Q: What is the target?

A: A bacterial protein annotated as containing a vesicle transport v-SNARE N-terminal domain. The site is a mostly helical surface mixing hydrophobic and charged side chains.

Q: The target sequence is MRTSGFTGIPGDNAMSIRTIAKDLYRLRREVEQLEKEIRTVPVEKQEEVKTRLRKQRAELERVQRMLDGAKEKPAYRIPR

The starting binder, an antibody Fv, is VH: QVQLVQSGAEVKKPGSSVKVSCKASGGYIILYVISWVRQAPGQGLEWMGGIMPLHDTTNYAQKFQGRVTITADESTSTAYMELSSLRSEDTAVYYCARRSIWFDPSSGSPGDALDIWGQGTTVTVSS VL: QSALTQPASVSASPGQSITISCTGTSSDVDLLDTVSWYQQHPGKAPKLLIFDVSKRPSGVSHRFSGSKSGNTASLTISGLQAEDEADYYCSSKPSDINWVFGTGTKVTVL

This is the structural model for those sequences.
């Protein structure tokens, strides 16, 4: 008899590693651009750029976690 | 961890072609840019070209344009470099090396460097 | 075509510090922002020492450090040891796919 405690079932939203990688690549480029922009933007625009940078960094972290999850083999077991 | 494992040494005649493979064992080449770098005996490192499979994009050094073809097979996580019209000066060790398209601090994988290299493939071109 | 120029050889006694230069052309100012350094012992594949000018991957000795000033990047090896005798290459990344390698420097430990 097998227990069903496995997690990480990918089936319904299984994003291919390729699709996730495309998002990650785009987000890294956007973050890099904002990091360059913050160094040259006028003082009156700094908070706008900082807010965009913060938002894009949070999304980057989320997509990185999705990639890490997609690279892991789903946990499962064989009932006895 | 990720290893780049290359095919074995080759002995070739002038005018022929060679195709060297580079398997990303324990990794996914869709996440990499794979570069090919050669080194003739007693010489420095020479970049030949590379492939970014994510974007289906290849670039070649001008010196090799028209003679080199770089491809990738995502299903086997293997990149290939084929050099045609071989000459004696193509005698060299051929390396594949990867750059990750993203930084992964948990693996220590820097995104702006060739952080993993294959063991090299010796190609000898002699008549 | 862009090239990175290094001295052909550098030598020093054990315990001393050496610096290896890597000079680009002035027309490629941003080229040096992505400089990486590689160590190669005879018959072996290159090994990454430094990336992004000055960052050290885990497992690389703190004796290796990198810096940049103007159009010249530098690798410094402090506390020189016999095992540091090798060839050293700088490299830069002009684009997502392309690389340029320096001419290489043989380091001899006297």
């Amino acid at each position: 008899m097998r227990t069903s405690g496995f997690t990480g079932i990918p089936g319904d939203n299984a994003m291919s590693i390729r699709t996730i990688a495309k998002d990650l690549y785009r987000l890294r480029r956007e973050v890099e651009q904002l990091e360059k922009e913050i160094r040259t933007v006028p003082v009156e625009k700094q908070e706008e750029v900082k807010t965009r940078l913060r938002k894009q960094r949070a999304e980057l972290e989320r997509v990185q976690r999705m990639l890490d999850g997609a690279k892991e083999k789903p946990a499962y077991r064989i009932p006895r | 961890q990720v290893q780049l494992v290359q095919s074995g040494a080759e002995v070739k005649k002038p005018g022929s072609s060679v195709k060297v493979s580079c398997k990303a064992s324990g990794g996914y080449i869709i996440l990499y840019v794979i570069s090919w770098v050669r080194q003739a005996p007693g010489q420095g490192l020479e970049w030949m070209g590379g492939i970014m499979p994510l974007h289906d994009t290849t670039n070649y050094a001008q010196k090799f344009q028209g003679r080199v073809t770089i491809t990738a097979d995502e299903s086997t996580s293997t990149a290939y470099m084929e050099l045609s019209s071989l000459r004696s000066e193509d005698t060299a060790v051929y390396y594949c090396a990867r750059r990750s398209i993203w930084f992964d601090p948990s693996s220590g994988s820097p995104g702006d460097a060739l952080d993993i290299w294959g063991q090299g493939t010796t190609v000898t071109v002699s008549s | 075509q862009s090239a990175l120029t290094q001295p052909a050889s550098v030598s020093a006694s054990p315990g001393q510090s050496i610096t290896i230069s890597c000079t680009g052309t002035s027309s490629d100012v941003d080229l040096l922002d992505t400089v990486s350094w590689y160590q190669q012992h005879p018959g072996k594949a290159p090994k990454l020492l430094i990336f992004d000018v000055s960052k050290r991957p885990s497992g690389v000795s703190h004796r290796f450090s990198g810096s940049k000033s103007g159009n010249t990047a530098s690798l410094t090896i402090s506390g020189l040891q016999a095992e540091d005798e090798a060839d050293y290459y700088c490299s830069s990344k002009p684009s997502d796919i392309n690389w340029v390698f320096g001419t290489g420097t043989k380091v001899t430990v006297l």

How do they meet?

A: The VH loops cover target I17, R18, A21, K22, L24, Y25, R28, L67 and K71, while VL D96 reaches Y25 and R29. Numbering is sequential along each chain, and residues not marked VH or VL are the target's. Structures and binding changes alike are computed, not measured in a lab.

Q: Each trial builds on the running best, initially the starting design. How is predicted binding affected by VH I30L, D56F and I101Q with VL D96T?

A: Negatively, and no reliable pose emerges. Originally VH I30 touches R18, VH I101 touches Y25, and VL D96 hydrogen-bonds to Y25 and forms a salt bridge with R29. Threonine cannot keep that bridge, a plausible cost, but no substitution is isolated.

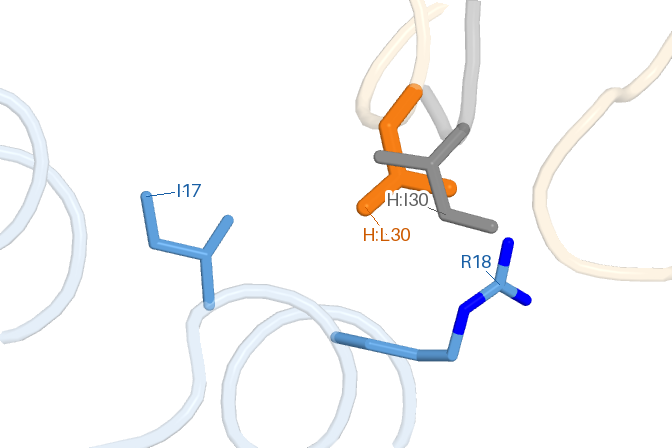
VH I30L near target I17 and R18, with the old side chain gray, the new one orange and target residues blue. Here and below, any dashes link polar atoms that lie close in one sampled model; a bond that most other predictions lack is treated as absent in the text.

Q: Is VH W102F, F103M and D112Q predicted to be affinity-enhancing, affinity-reducing or neutral?

A: Affinity-enhancing, so it becomes the running best. In CDR-H3, VH F102 keeps the tryptophan's contacts with L24, R28 and L67 and adds A21 and Y25, suggesting that the smaller ring fits this hydrophobic patch better. VH M103 only grazes Q64 and VH Q112 makes no steady contact, though either may contribute.

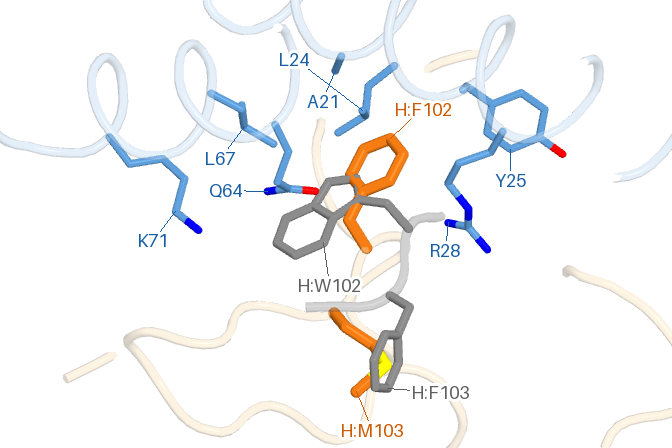
VH W102F and F103M among target A21, L24, Y25, R28 and L67.

Q: Is VH H55F a poorer predicted binder than the running best?

A: No, an equivalent one, and it is not kept. This CDR-H2 ring still meets Y25 and adds K22, but neighbouring VH L54 loses its Y25 contact and its backbone hydrogen bond to K22. The changes may cancel.

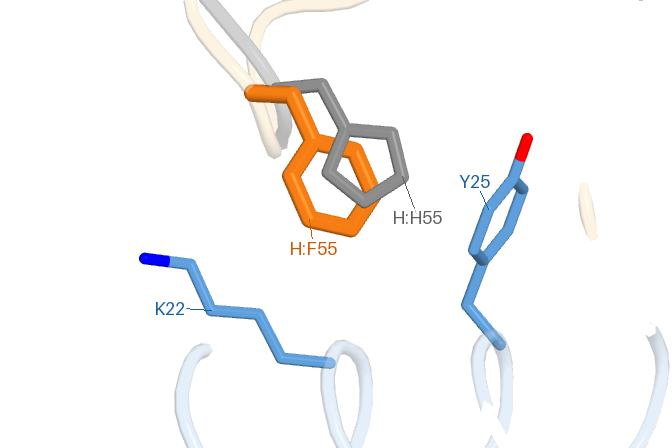
VH H55F beside target K22 and Y25.

Q: Is VH M52D expected to increase affinity?

A: No, a decrease is expected. The CDR-H2 methionine brushes Y25, whereas aspartate makes no steady contact. VH L54 also loses Y25, and VH F102 loses L67. A short, charged side chain may support the surrounding packing poorly.

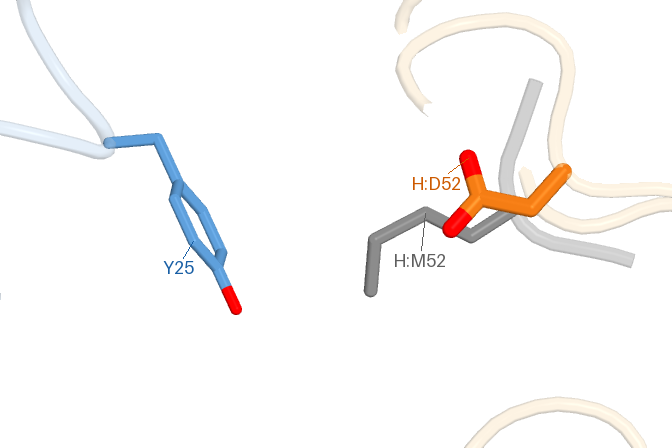
VH M52D near target Y25.

Q: Is predicted binding lower or higher after VH L31T?

A: Lower. The CDR-H1 leucine nestles against I17, L67 and K71, which threonine only skims. This greasy spot seems to need leucine's longer nonpolar reach.

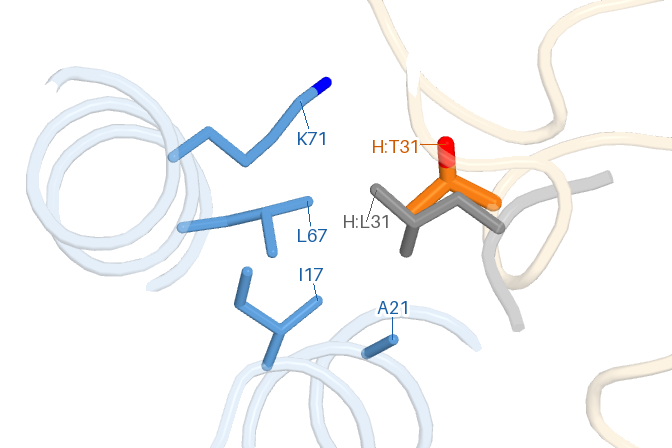
VH L31T among target I17, A21, L67 and K71.

Q: What does VH I30E do to predicted binding?

A: Very little, so isoleucine stays. The CDR-H1 side chain trades contact with R18 for I17, while VH D56 gains a salt bridge to R18. The position appears to tolerate a charge without benefiting.

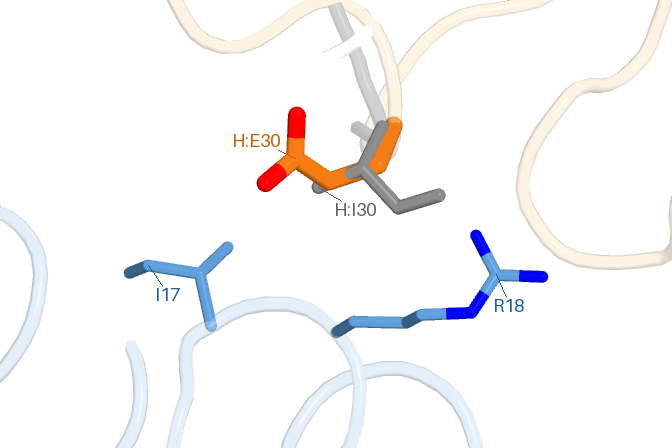
VH I30E beside target I17 and R18.

Q: How would you classify the predicted effect of VH I101F and D104N with VL S95G?

A: Affinity-reducing. VH F101 keeps the Y25 contact and the backbone hydrogen bond to R28, and now leans against R28 too. But VH N104 gives up aspartate's salt bridge with K71 and only grazes Q64. VH L31 also loses I17, and VL D96 sits near the like-charged E32. These costs may outweigh the gains.

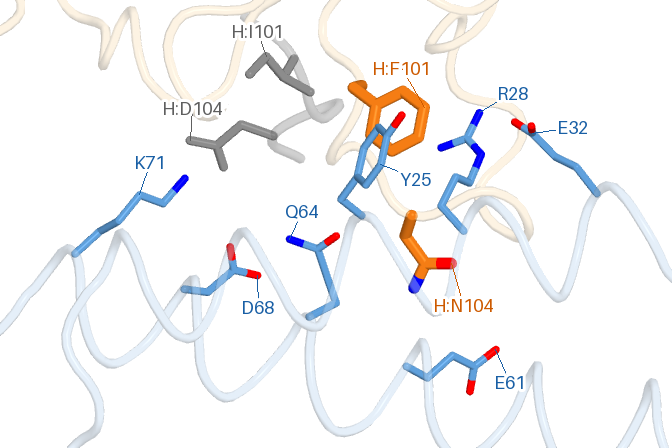
VH I101F and D104N with target Y25, R28, Q64, D68 and K71.

Q: With VH I29F, I101F and D104N, is the predicted binder poorer than the running best?

A: No, it is better, and all three carry forward. VH F101 again lies against Y25 and R28. This time VH N104 replaces the K71 bridge with a contact to Q64 and a hydrogen bond to D68, an acid that an amide should suit better than aspartate. The backbones of VH F102 and VH M103 also bond to Q64 and R28. VH F29 has no steady target contact, so why this combination differs from the previous one is uncertain.

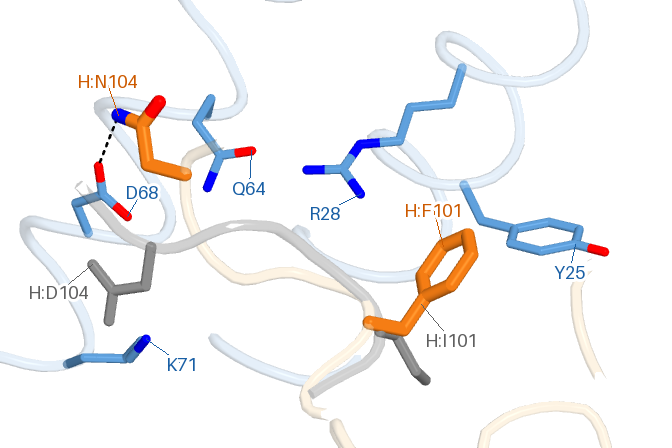
VH I101F and D104N near target Y25, R28, Q64 and D68.

Q: Should we expect VH T58A to raise affinity?

A: Yes, an increase is expected, and it joins the running best. Neither side chain at this CDR-H2 position steadily touches the target, so contacts do not explain the gain.

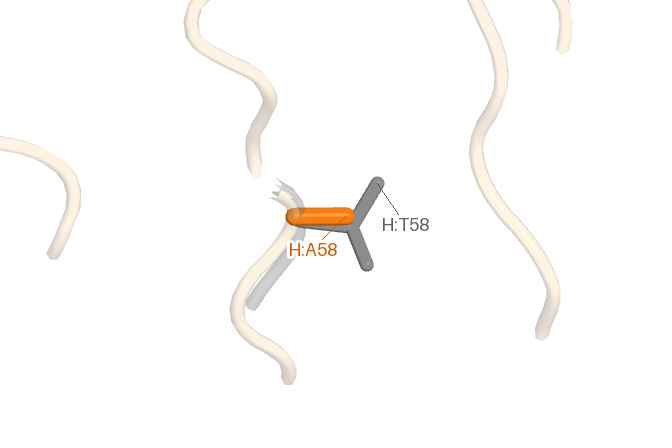
VH T58A, with no target residue close enough to draw.

Q: Does predicted binding go down or up with VL V29I, T34S and S95G?

A: Neither; it is essentially the same, and they are dropped. These CDR-L1 and CDR-L3 positions make no steady target contact before or after.

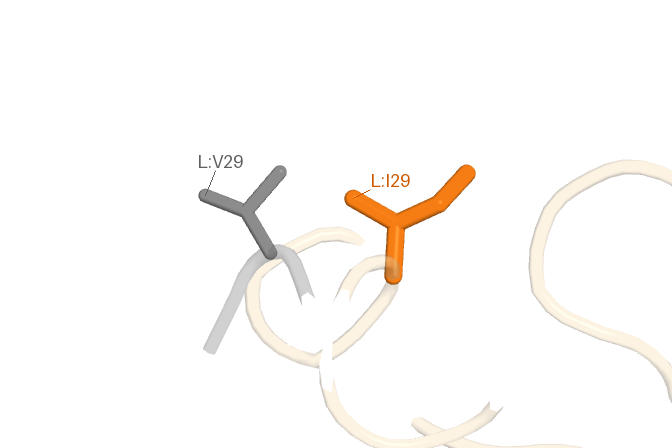
VL V29I, with the old binder laid onto the new pose and no target residue nearby.

Q: How is predicted binding affected by VH L54R, F102A, N104Q and P105A?

A: Very negatively, with no trustworthy pose. Alanine removes the VH F102 ring that spans A21, L24, Y25 and L67. Arginine at VH 54 puts a positive charge where leucine rests against R18 and K22, and glutamine lengthens the side chain that bonds to D68. Any of these could hurt.

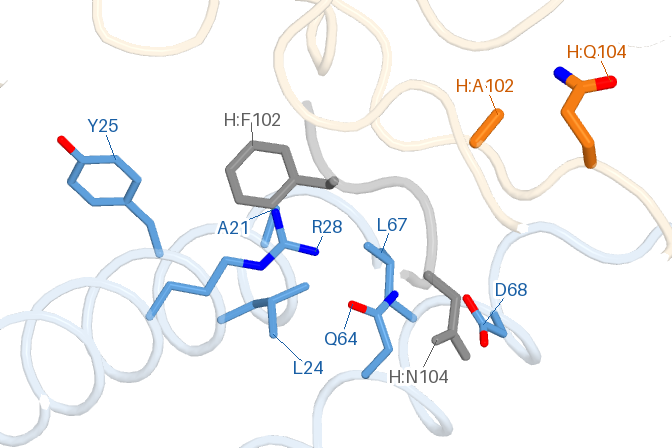
VH F102A and N104Q, laid onto the earlier design's pose, near target L24, Y25, L67 and D68.

Q: Are VH Y28W, F101W and P105K together enhancing, reducing or neutral for predicted affinity?

A: Reducing. VH W28 still touches I17 and K71 but loses tyrosine's hydrogen bond to the K71 backbone. VH W101 loses the backbone bond to R28 and spreads onto A21 and L24, while VH K105 makes no steady contact. The binder shifts and VH L31 loses I17 and K71, perhaps because of the bulkier rings.

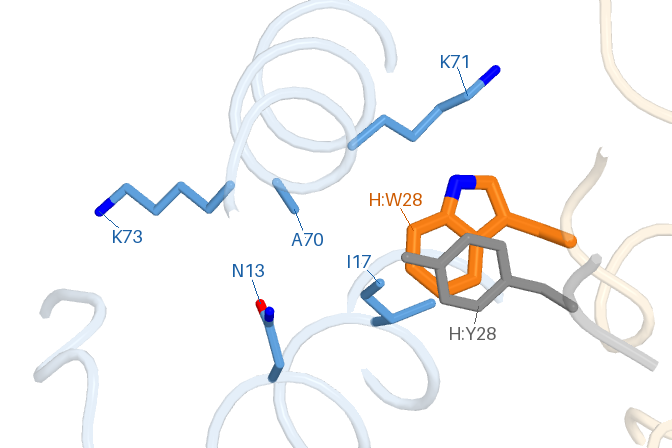
VH Y28W near target I17 and K71.

Q: Do VH I30W and P105G with VL D30S make a poorer predicted binder?

A: Yes, far poorer, and no dependable pose is found. Tryptophan may crowd the spot where VH I30 meets R18, glycine may loosen CDR-H3, and serine removes the VL D30 salt bridge to R39. Their effects cannot be separated.

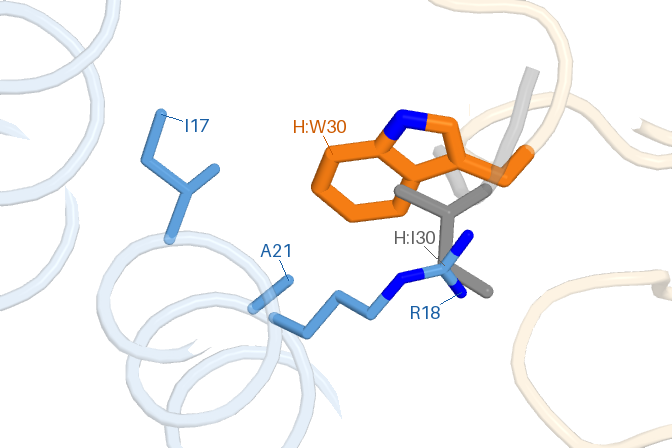
VH I30W beside target I17, R18 and A21.

Q: Is an affinity increase expected from VH F101L, F102Y, M103F and Q112D?

A: No, a decrease. VH L101 keeps its predecessor's contacts, but VH Y102 leaves the hydrophobic patch for Q64 and a hydrogen bond to D68. The pose moves, VH F103 meets L60 and E61, and VH D112 lies near the like-charged E32. The new polar bond seems not to repay the lost packing.

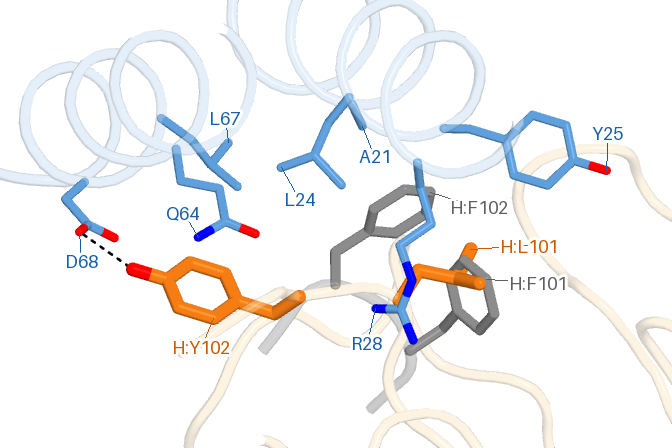
VH F102Y and F101L with target L24, Y25, Q64, L67 and D68.

Q: Is predicted binding lower or higher after VH Y28S, F102R and M103T?

A: Much lower. VH S28 loses tyrosine's hold on I17 and K71. VH R102 forms a salt bridge with D68 but abandons the hydrophobic patch, and the backbone bond of VH 103 moves from R28 to Q64 as the binder shifts. Again, a polar link appears a poor exchange for the ring.

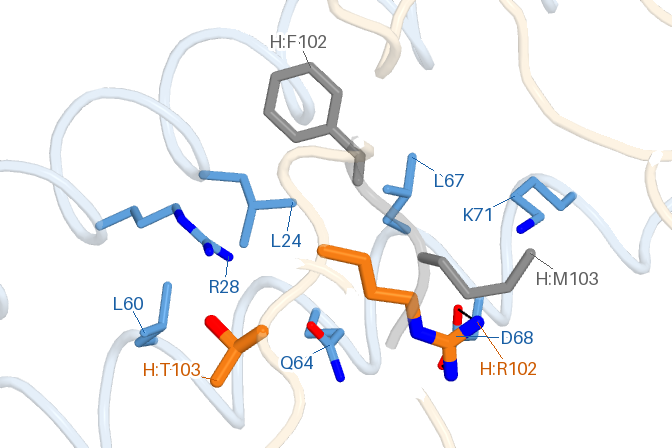
VH F102R and M103T near target L24, R28, Q64 and D68.

Q: What happens to predicted binding with VH Y28N, S100D and P110L plus VL S95G?

A: It improves, and all four carry forward. VH N28 only brushes I17 and K71, so tyrosine there appears dispensable. The other three make no steady contact. VL D96 no longer lies near E32, which may ease repulsion, but VL D30 loses its bridge to R39. The contacts give no clear explanation.

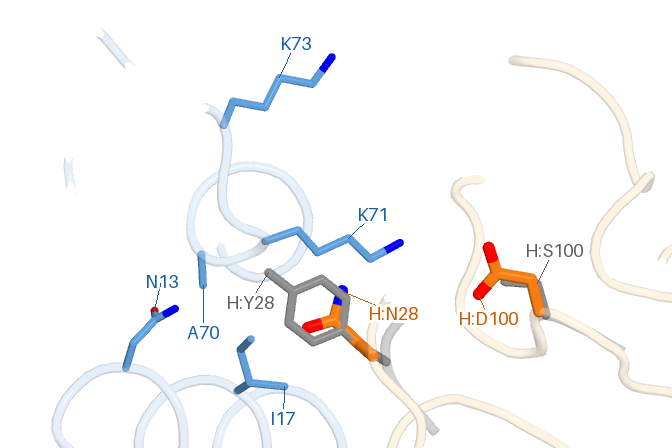
VH Y28N and S100D, with target I17 and K71 among the residues drawn.

Q: How do VH F102M, M103F and Q112D classify for predicted affinity?

A: Strongly affinity-reducing. VH M102 touches Q64 and L67 but misses A21, L24 and Y25. The backbone of VH F103 bonds to Q64 instead of R28, VH D112 approaches E32, and the pose shifts. Both losing the ring and adding repulsion are plausible causes.

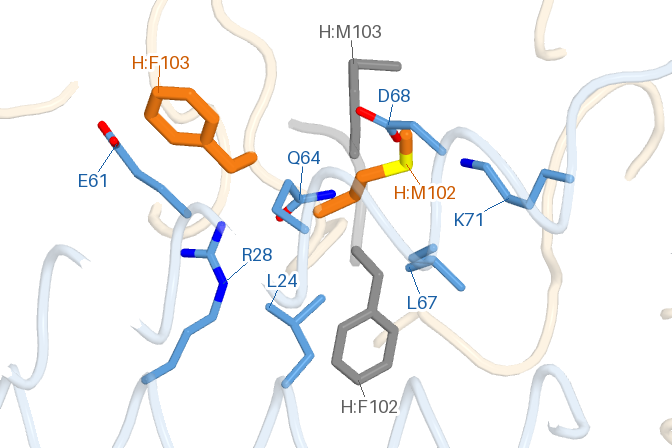
VH F102M and M103F near target L24, R28, Q64 and L67.

Q: Is VH N104L a poorer predicted binder than the running best?

A: Yes, poorer. Leucine touches Q64 and D68 but cannot make asparagine's hydrogen bond to D68, and VH M103 loses its backbone bond to R28. This polar spot seems to favor a hydrogen-bond donor.

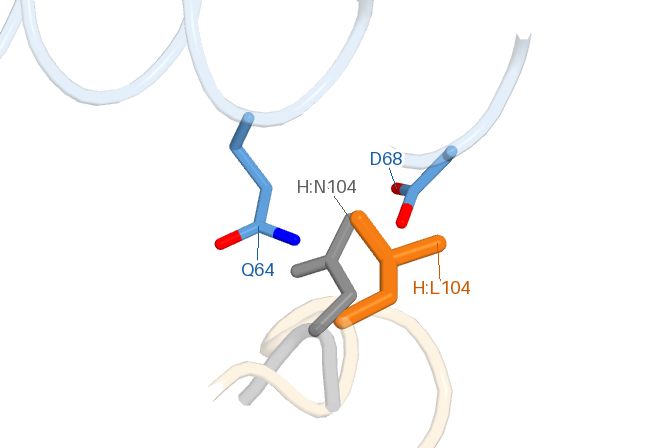
VH N104L beside target Q64 and D68.

Q: Which design is best overall?

A: The one carrying VH Y28N, I29F, T58A, S100D, I101F, W102F, F103M, D104N, P110L and D112Q with VL S95G. It is predicted to bind far better than the start, with moderate confidence in the interface.

Its sequence is VH: QVQLVQSGAEVKKPGSSVKVSCKASGGNFILYVISWVRQAPGQGLEWMGGIMPLHDTANYAQKFQGRVTITADESTSTAYMELSSLRSEDTAVYYCARRDFFMNPSSGSLGQALDIWGQGTTVTVSS VL: QSALTQPASVSASPGQSITISCTGTSSDVDLLDTVSWYQQHPGKAPKLLIFDVSKRPSGVSHRFSGSKSGNTASLTISGLQAEDEADYYCSSKPGDINWVFGTGTKVTVL

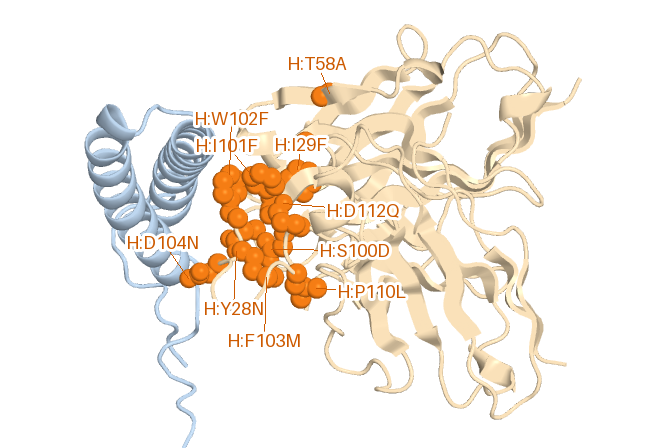
The final complex, target pale blue and binder pale orange, with side chains that differ from the start as orange spheres.

Q: What does this target want from a binder?

A: The predictions favor a hydrophobic core with polar partners around it. Phenylalanine at VH 102 covers A21, L24, Y25 and L67, and leucine at VH 31 reaches I17, L67 and K71. VH M52, VH H55 and VH F101 gather around Y25, while VH L54 lies against R18, A21 and K22. At the edges, VH N104 hydrogen-bonds to D68 and the CDR-H3 backbone bonds to R28 and Q64. VH E74 and VL D96 pair with R18 and R29, though neither is tested alone.

The predictions disfavor a short polar residue at VH 31, an acid at VH 52 and leucine in place of asparagine at VH 104. Less certainly, since these changes come in combinations, they argue against giving up phenylalanine at VH 102 or placing an acid at VH 112, near the target's E32.